# Designing a nanobody against a DUF7662 domain-containing protein

The target, a DUF7662 domain-containing protein from Chloroflexota, has the sequence: MLMAKYRPLAKFLEDSARTEGTVILSFAQIEDVTGTALPASARAYRSWWGNDSYHVQAVAWRAAGWRVFKVDMGRQVVTFIRAS

The starting nanobody, 120 residues long, is: QVQLQESGGGLVQAGGSLRLSCAASGRTDHIELMAWFRQTPGKEREFVAAIDASGTITLYADSVKGRLTISRGNAKNTVSLQMNVLKPDDTAVYYCAAITLPRGIQSNYWGQGTQVTVSS

Backbone model:
């Protein structure tokens, strides 16, 4: 599946939507959820986290109804907001 | 530990404008972002707009882009929502939210809400 790597993240966000409008995850927490390391590009390029990307990770969180609000590369923290 | 107070709601004719304001007080040093959500009876709270602590990063729901603008107010830990070209579908209780992350633990704080009513 094109989104198989990030399907667990999408599921986590879908489950969070029942109770949360905002979810803040560290890169380590995202790796725990997906069961695999984030690629080097996720740690090097803020654009990897872009919402309007056709990359499989962005498709996954958008399909779950969430958007990345902010990535703090120094603290390695991502803020997701439920947008739909 | 964070208290939020909204103001600026009211009744307005379709096509009109309102400006909402939200002030955070208490232990505000760990606020990561402030946001506006809205809710109509029988529906879940709907995201409207968010702004980070520095004021440089914003995000808007698609339904409000180009009409609503979130900004930092003059006072620290204050946000405003400028609402233009209002439609009856914008009628809702608008809630201010603040999200904190002290020691990596997320906490969400909500105001009591302010009613916005848009008449046709």
């Amino acid at each position: 599946m094109l989104m198989a790597k990030y399907r667990p993240l999408a599921k986590f966000l879908e489950d969070s939507a029942r109770t949360e409008g905002t979810v803040i995850l560290s890169f380590a927490q995202i790796e725990d959820v997906t069961g695999t390391a984030l690629p080097a590009s996720a740690r090097a390029y803020r654009s990897w986290w872009g919402n309007d990307s056709y990359h499989v990770q962005a498709v996954a969180w958008r399909a779950a109804g969430w958007r990345v609000f902010k990535v703090d590369m120094g603290r390695q923290v991502v803020t997701f907001i439920r947008a739909s | 530990q964070v208290q939020l107070q909204e103001s600026g709601g009211g009744l307005v004719q379709a096509g009109g404008s309102l400006r909402l304001s939200c002030a955070a007080s208490g232990r505000t040093d760990h606020i990561e972002l402030m946001a506006w959500f809205r809710q109509t009876p029988g529906k879940e709270r709907e995201f409207v707009a968010a702004i980070d602590a520095s004021g440089t990063i914003t995000l808007y729901a698609d339904s409000v882009k180009g009409r609503l603008t979130i900004s930092r107010g003059n006072a620290k830990n204050t946000v405003s929502l400028q609402m233009n070209v209002l439609k009856p579908d914008d009628t809702a209780v608008y809630y201010c939210a603040a999200i904190t992350l002290p020691r990596g633990i997320q906490s969400n704080y909500w105001g009591q809400g302010t009613q916005v009513t848009v008449s046709s």

The site lies mainly on target strands carrying Thr22, Ile24, Phe69, Lys70 and Ile81, with Glu20 and Arg75 in loops. The nanobody meets it with all three CDR loops and part of its framework. Numbering is sequential along each chain and follows no antibody scheme.

Each round mutates the template, meaning the best design so far. All structures and outcomes are model predictions, untested by experiment.

## Round 1: D52L and L101M

The nanobody's Asp52, in CDR2, rests on the target's Phe69 and forms a salt bridge with Lys70. Its Leu101, in CDR3, packs against target Ile24. With D52L and L101M, predicted binding is much weaker, and the template stays. No reliable pose emerges, so the new contacts are unknown. Leucine cannot form a salt bridge, which may contribute.

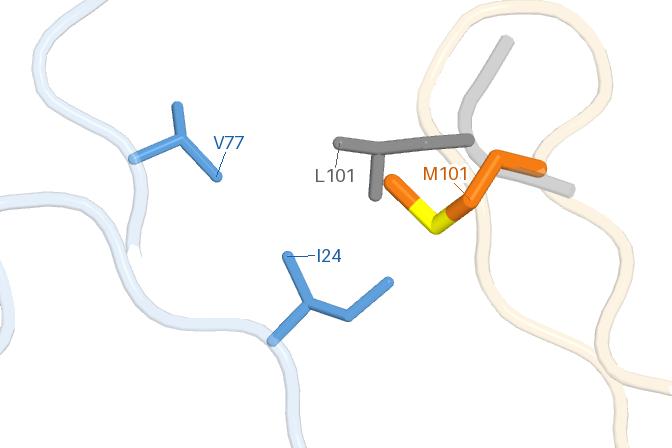
L101M near target Ile24 and Val77, with the old side chain gray, the new one orange and target residues blue. The close-ups each come from a single predicted structure, whose polar contacts are dashed; the text counts only contacts that most of the models share.

## Round 2: I57T and G104L

Ile57 of CDR2 lies against the target's Phe69 and Lys70, while Gly104 of CDR3 has no stable contact. The pair I57T and G104L is computed to be favorable and becomes the template. Thr57 touches only Phe69, and Leu104 grazes target Arg75 and Val77. A smaller, polar residue may suit the surroundings of the charged Lys70, although either mutation could supply the gain.

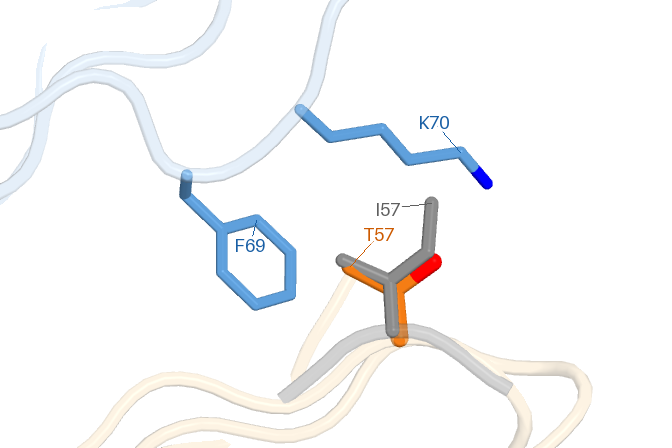
I57T beside target Phe69 and Lys70.

## Round 3: I51W and T57Y

I51W and T57Y put aromatic rings into CDR2, where Ile51 brushes target Phe69 and Thr57 packs against it. Predicted binding is far weaker, so both are dropped. Trp51 still only brushes Phe69, Tyr57 reaches both Phe69 and Lys70, and the nanobody's Glu32 gains a salt bridge to Lys70. These added contacts do not explain the loss; the rings may be too bulky for the loop.

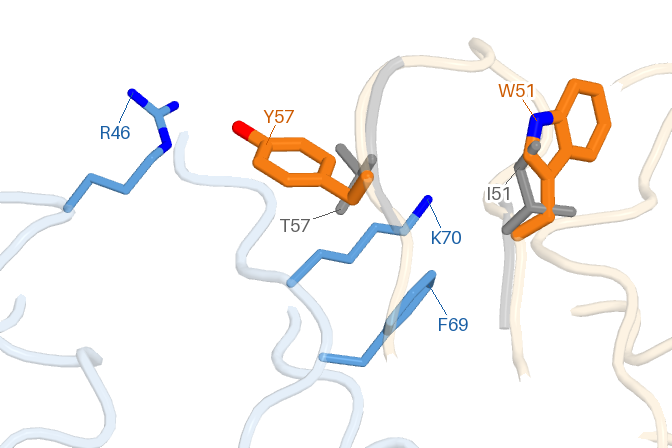
T57Y and I51W with target Arg46, Phe69 and Lys70.

## Round 4: D52N and N108D

D52N removes the charge that pairs with target Lys70. N108D adds a charge to the CDR3 residue that hydrogen-bonds to target Glu20. The combination is computed to be strongly unfavorable and is discarded. The model cannot place this variant with confidence. Although both mutations nearly preserve shape, one gives up an attraction and the other probably creates a repulsion.

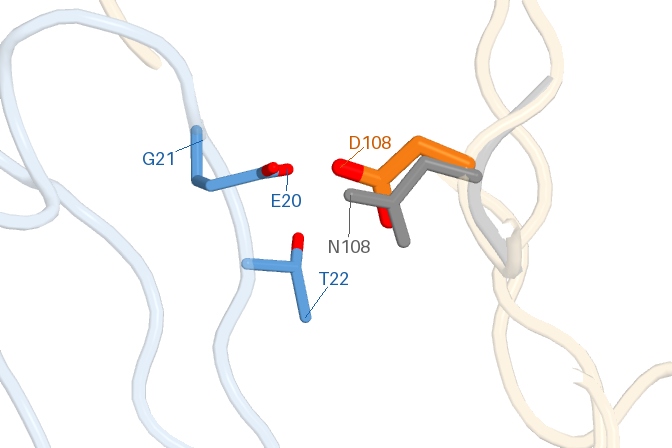
N108D near target Glu20, Gly21 and Thr22, with the variant laid onto the template's pose.

## Round 5: I99V and S107R

In CDR3, Ile99 packs against the target's Thr22 and Ile24, and Ser107 makes no lasting contact. With I99V and S107R, predicted binding is stronger, and both enter the template. The shorter Val99 touches just Thr22 in this model, and Arg107 finds no steady partner. Framework Lys65 also comes near the like-charged target Arg67. Nothing in these contacts accounts for the improvement.

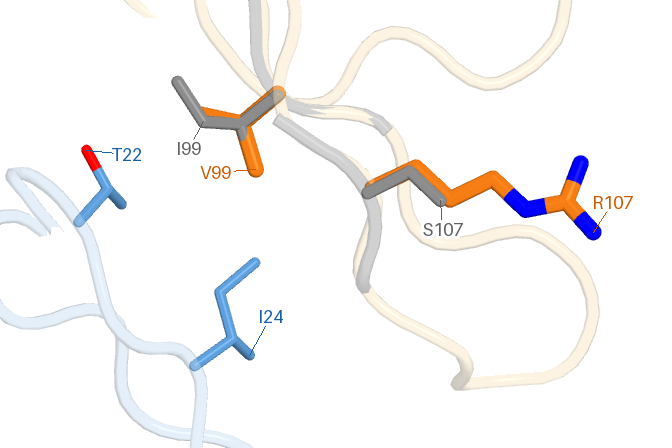
I99V and S107R with target Thr22 and Ile24.

## Round 6: L59M and P102Y

Leu59 of CDR2 now lies across the target's Arg67, Phe69 and Ile81, whereas Pro102 of CDR3 has no stable partner. Introducing L59M and P102Y is computed to be favorable, and both are carried forward. Met59 retains Arg67 and Phe69 but leaves Ile81. Tyr102 makes no steady contact, while the nanobody's Glu32 gains packing against target Ile24. Flexible methionine may fit this surface better, or replacing proline may let CDR3 settle differently.

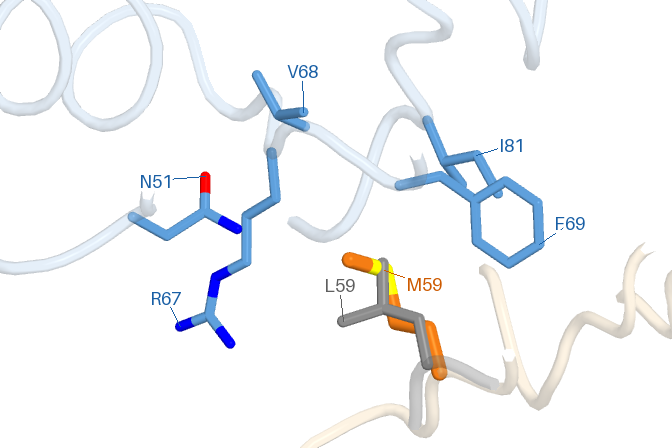
L59M among target Asn51, Arg67, Val68, Phe69 and Ile81.

## Round 7: D52E and M59Y

D52E lengthens the acid paired with target Lys70, and M59Y replaces the methionine lying on Arg67 and Phe69. Predicted binding becomes much weaker, leaving the template unchanged. Glu52 keeps the salt bridge and Tyr59 keeps both packing partners, but framework Asp62 loses the template's salt bridge to target Arg67. The larger side chains may shift the fit, so preserving the charge at 52 is no guarantee.

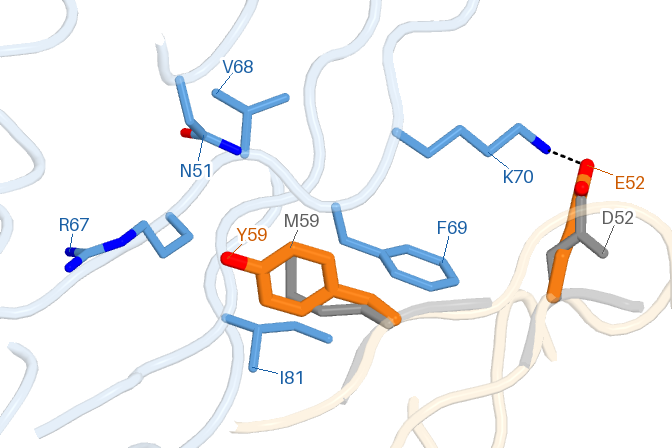
M59Y and D52E near target Arg67, Phe69, Lys70 and Ile81.

## Round 8: L101E and L104T

L101E and L104T make two CDR3 leucines polar. Leu101 packs against target Ile24 and Val77, and Leu104 skims Ser26 and Val77. This pair is computed to be highly unfavorable and is not kept. Glu101 still touches Ile24 and forms a salt bridge with target Arg75, while Thr104 only grazes Gln29. Both lose Val77, suggesting that an ion pair is a poor substitute for nonpolar cover here.

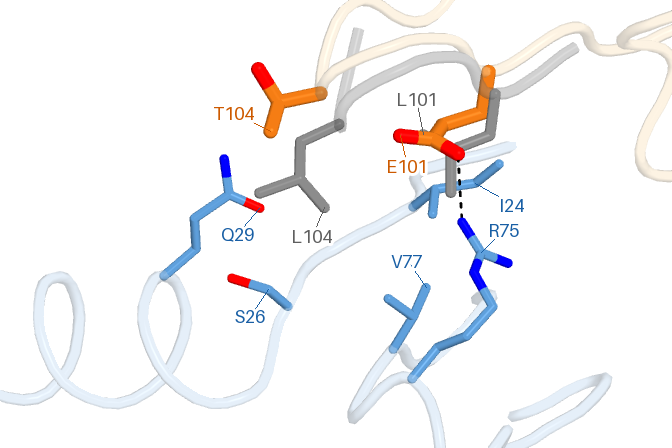
L101E and L104T with target Ile24, Ser26, Gln29, Arg75 and Val77.

## Round 9: A50L and I51L

Ala50 of CDR2 sits against target Phe69, which neighboring Ile51 hardly reaches. After A50L and I51L, predicted binding is far weaker, and the template stands. Leu50 touches both Phe69 and Ile81, and Leu51 has no steady contact. Framework Phe37 also reaches Ile81, but the nanobody's Leu33 loses Phe69. The extra bulk at 50 plausibly disrupts the packing around that ring.

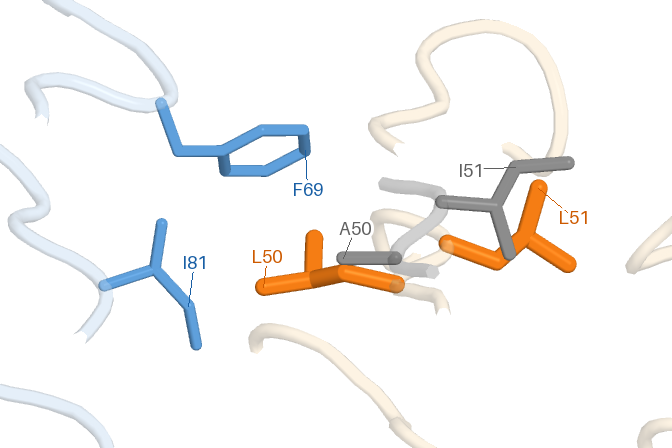
A50L and I51L beside target Phe69 and Ile81.

## Round 10: L33V and D52L

L33V shortens a CDR1 residue that packs against target Phe69, and D52L again replaces the partner of Lys70. The result is computed to be very unfavorable, and neither is retained. Both new residues touch Phe69, and Leu52 lies against Lys70 without balancing its charge. Nanobody Asn108 gains packing on target Glu20, but Asp62 loses its bridge to Arg67 and Gln106 its packing on Ile24. Nonpolar contact seems not to replace the acid at 52.

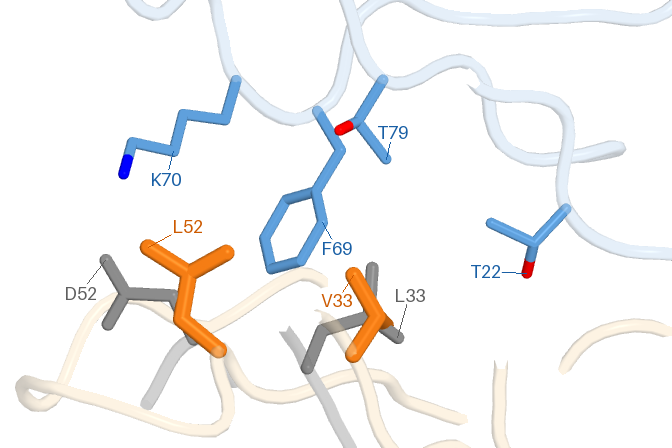
D52L and L33V with target Thr22, Phe69, Lys70 and Thr79.

## Round 11: I51L and N108H

I51L returns at the position that brushes target Phe69, now with N108H at the hydrogen bond to Glu20. Predicted binding is essentially unchanged, so the template is not replaced. Leu51 still brushes Phe69, and His108 keeps the hydrogen bond while packing against Glu20 and Thr22. Nanobody Asp52 adds packing on Lys70, but Gln106 loses its hydrogen bond to the Thr22 backbone and its contact with Val23. Gains and losses may cancel. The apparent tolerance of I51L points to A50L as the likelier problem in round 9.

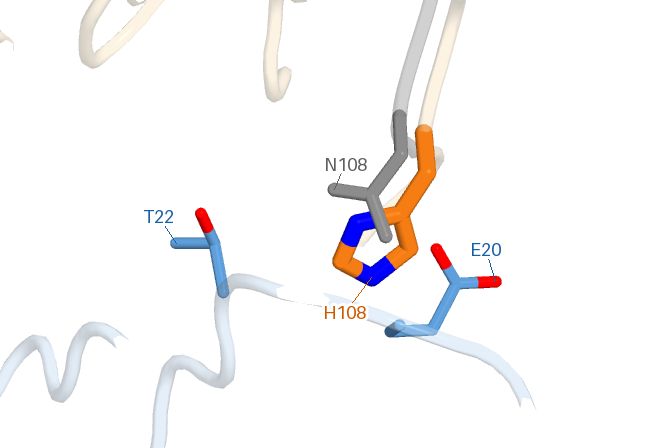
N108H beside target Glu20 and Thr22.

## Round 12: L33Y and N108D

Leu33 rests on target Phe69, and Asn108 hydrogen-bonds to Glu20. With L33Y and N108D, predicted binding is much weaker, and both are set aside. Tyr33 spreads over target Thr22, Phe69, Thr79 and Ile81, and both it and Gln106 gain hydrogen bonds to Thr22. However, Asp108 sits close to the negative Glu20, and nanobody Glu32 and Val99 lose the packing they make on Ile24 in the template. Repulsion and displacement probably outweigh the new contacts.

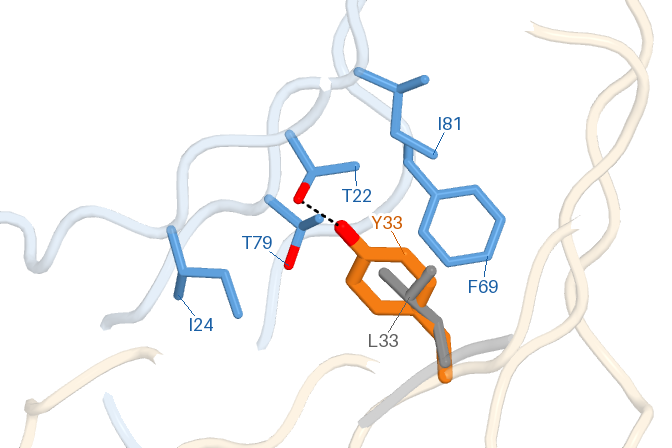
L33Y among target Thr22, Ile24, Phe69, Thr79 and Ile81.

## Round 13: L33I and A50T

L33I and A50T introduce beta-branched side chains at two positions that pack against target Phe69. The change is computed to be unfavorable, and the template stays. Both keep Phe69, with Ile33 adding target Thr22 and Thr50 adding Ile81. No lost contact explains the result, though branching near the backbone may crowd a close fit.

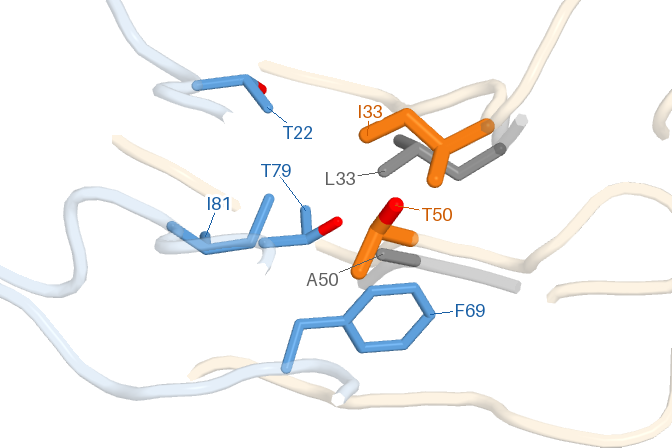
L33I and A50T with target Thr22, Phe69, Thr79 and Ile81.

## Round 14: T57L and Q106L

T57L alters a contact with target Phe69. Q106L replaces a CDR3 glutamine that hydrogen-bonds to the backbone of target Thr22 and Ile24 and packs against Val23 and Ile24. Predicted binding is far weaker, and the pair is dropped. Leu106 preserves the packing but cannot make those hydrogen bonds. Leu57 reaches Lys70, while nanobody Asp52 loses its salt bridge to that lysine and Val99 loses Ile24. The missing polar interactions are a likely cause.

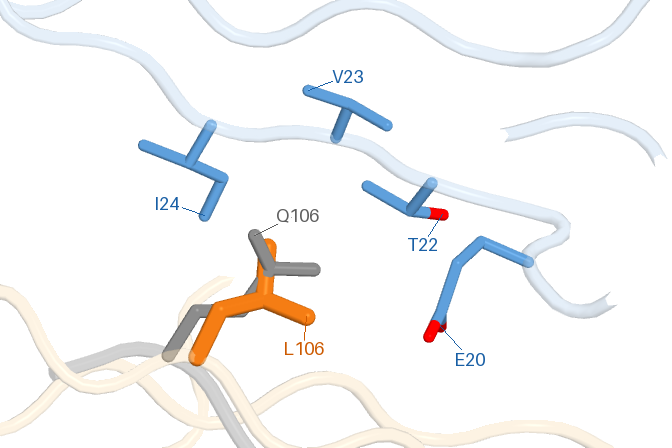
Q106L near target Glu20, Thr22, Val23 and Ile24.

## Round 15: E32S and L101A

Glu32 of CDR1 forms a salt bridge with target Arg75 and packs against Ile24, while Leu101 covers Ile24 and Val77. Shortening both, through E32S and L101A, is computed to be strongly unfavorable, so the template holds. Ser32 and Ala101 only graze Ile24. They appear too short to cover the nonpolar patch, and serine has no charge to offer Arg75.

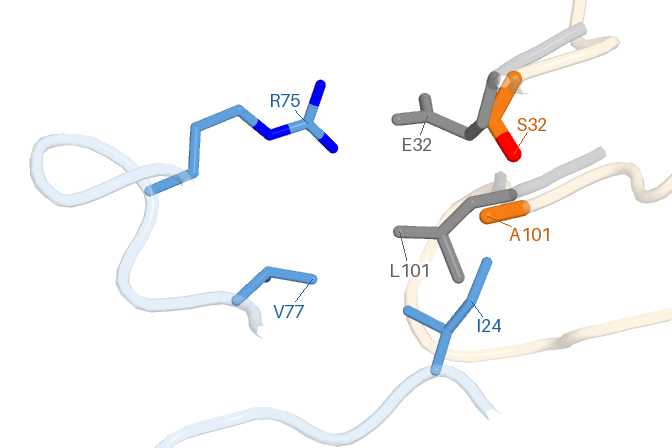
L101A and E32S with target Ile24, Arg75 and Val77.

## Round 16: E32K and N108S

E32K reverses the charge paired with target Arg75, and N108S shortens the hydrogen-bonding partner of Glu20. Predicted binding is weaker, and neither mutation is kept. Lys32 has no stable contact and Ser108 scarcely reaches Glu20. Nanobody Val99 also loses Ile24, and Gln106 loses Val23. Giving up polar links to both target loops probably loosens the fit.

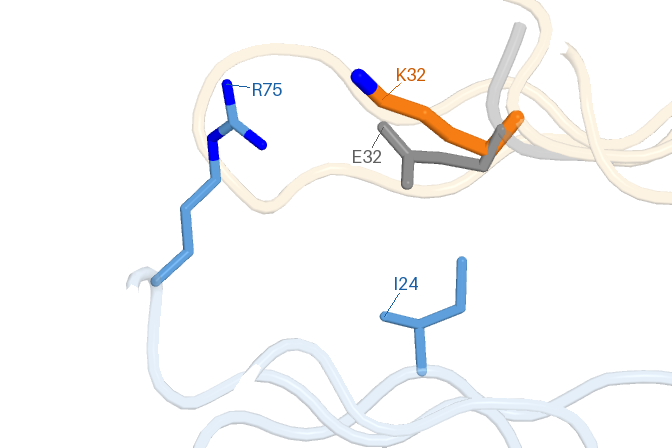
E32K near target Ile24 and Arg75.

## Round 17: D52I and Q106I

D52I and Q106I place isoleucine at the salt bridge to target Lys70 and at the hydrogen bonds to the Thr22 and Ile24 backbone. The pair is computed to be highly unfavorable and is discarded. No dependable pose is found, but an isoleucine side chain can supply neither interaction, which is a plausible explanation.

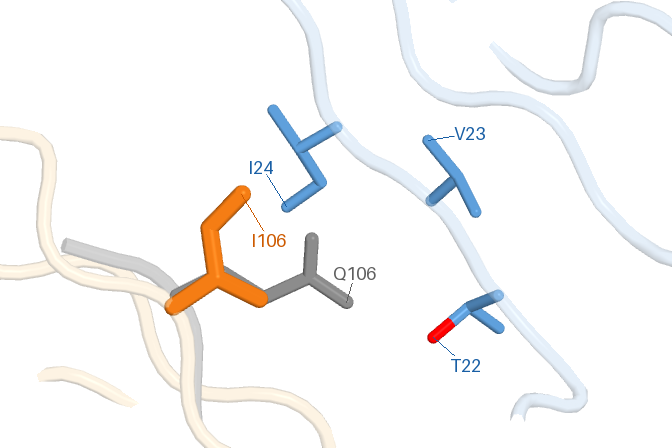
Q106I beside target Thr22, Val23 and Ile24.

## What this target wants from a binder

The best design is the template from round 6, carrying I57T, L59M, I99V, P102Y, G104L and S107R. Its interface is modelled with confidence, and its predicted binding is much stronger than that of the starting nanobody.

Its sequence is: QVQLQESGGGLVQAGGSLRLSCAASGRTDHIELMAWFRQTPGKEREFVAAIDASGTTTMYADSVKGRLTISRGNAKNTVSLQMNVLKPDDTAVYYCAAVTLYRLIQRNYWGQGTQVTVSS

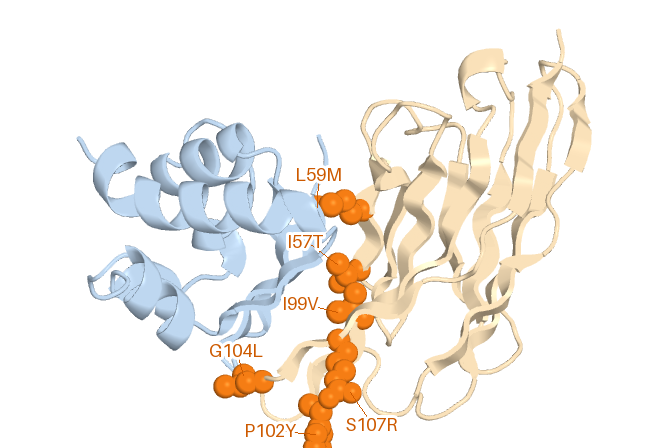
The final complex, with the target pale blue, the nanobody pale orange and the side chains that differ from the start as orange spheres.

Because the mutations come in pairs, preferences at single positions are inferences. Around the target's Phe69, the predictions favor small or moderately sized nanobody side chains: Leu33, Ala50, Thr57 and the flexible Met59. On the target's Thr22, Ile24 and Val77, they favor aliphatic cover from Val99 and Leu101. Framework Phe37 and Phe47, never varied, add packing against target Gly21, Ile81 and Ala83.

The favored polar residues match specific partners. Nanobody Asp52 pairs with target Lys70, and every variant that replaces it has much weaker predicted binding. Glu32 pairs with Arg75, while framework Glu44 and Asp62 pair with Arg82 and Arg67. Gln106 supplies hydrogen bonds to the target backbone, and position 108 suits a neutral donor long enough to reach Glu20, such as asparagine or histidine.

The predictions argue against extra bulk around target Phe69, an acid facing Glu20, a short or charged residue at nanobody position 101, and nonpolar replacements for Asp52 or Gln106. They favor preserving this close fit and its polar pairings over simply adding contacts.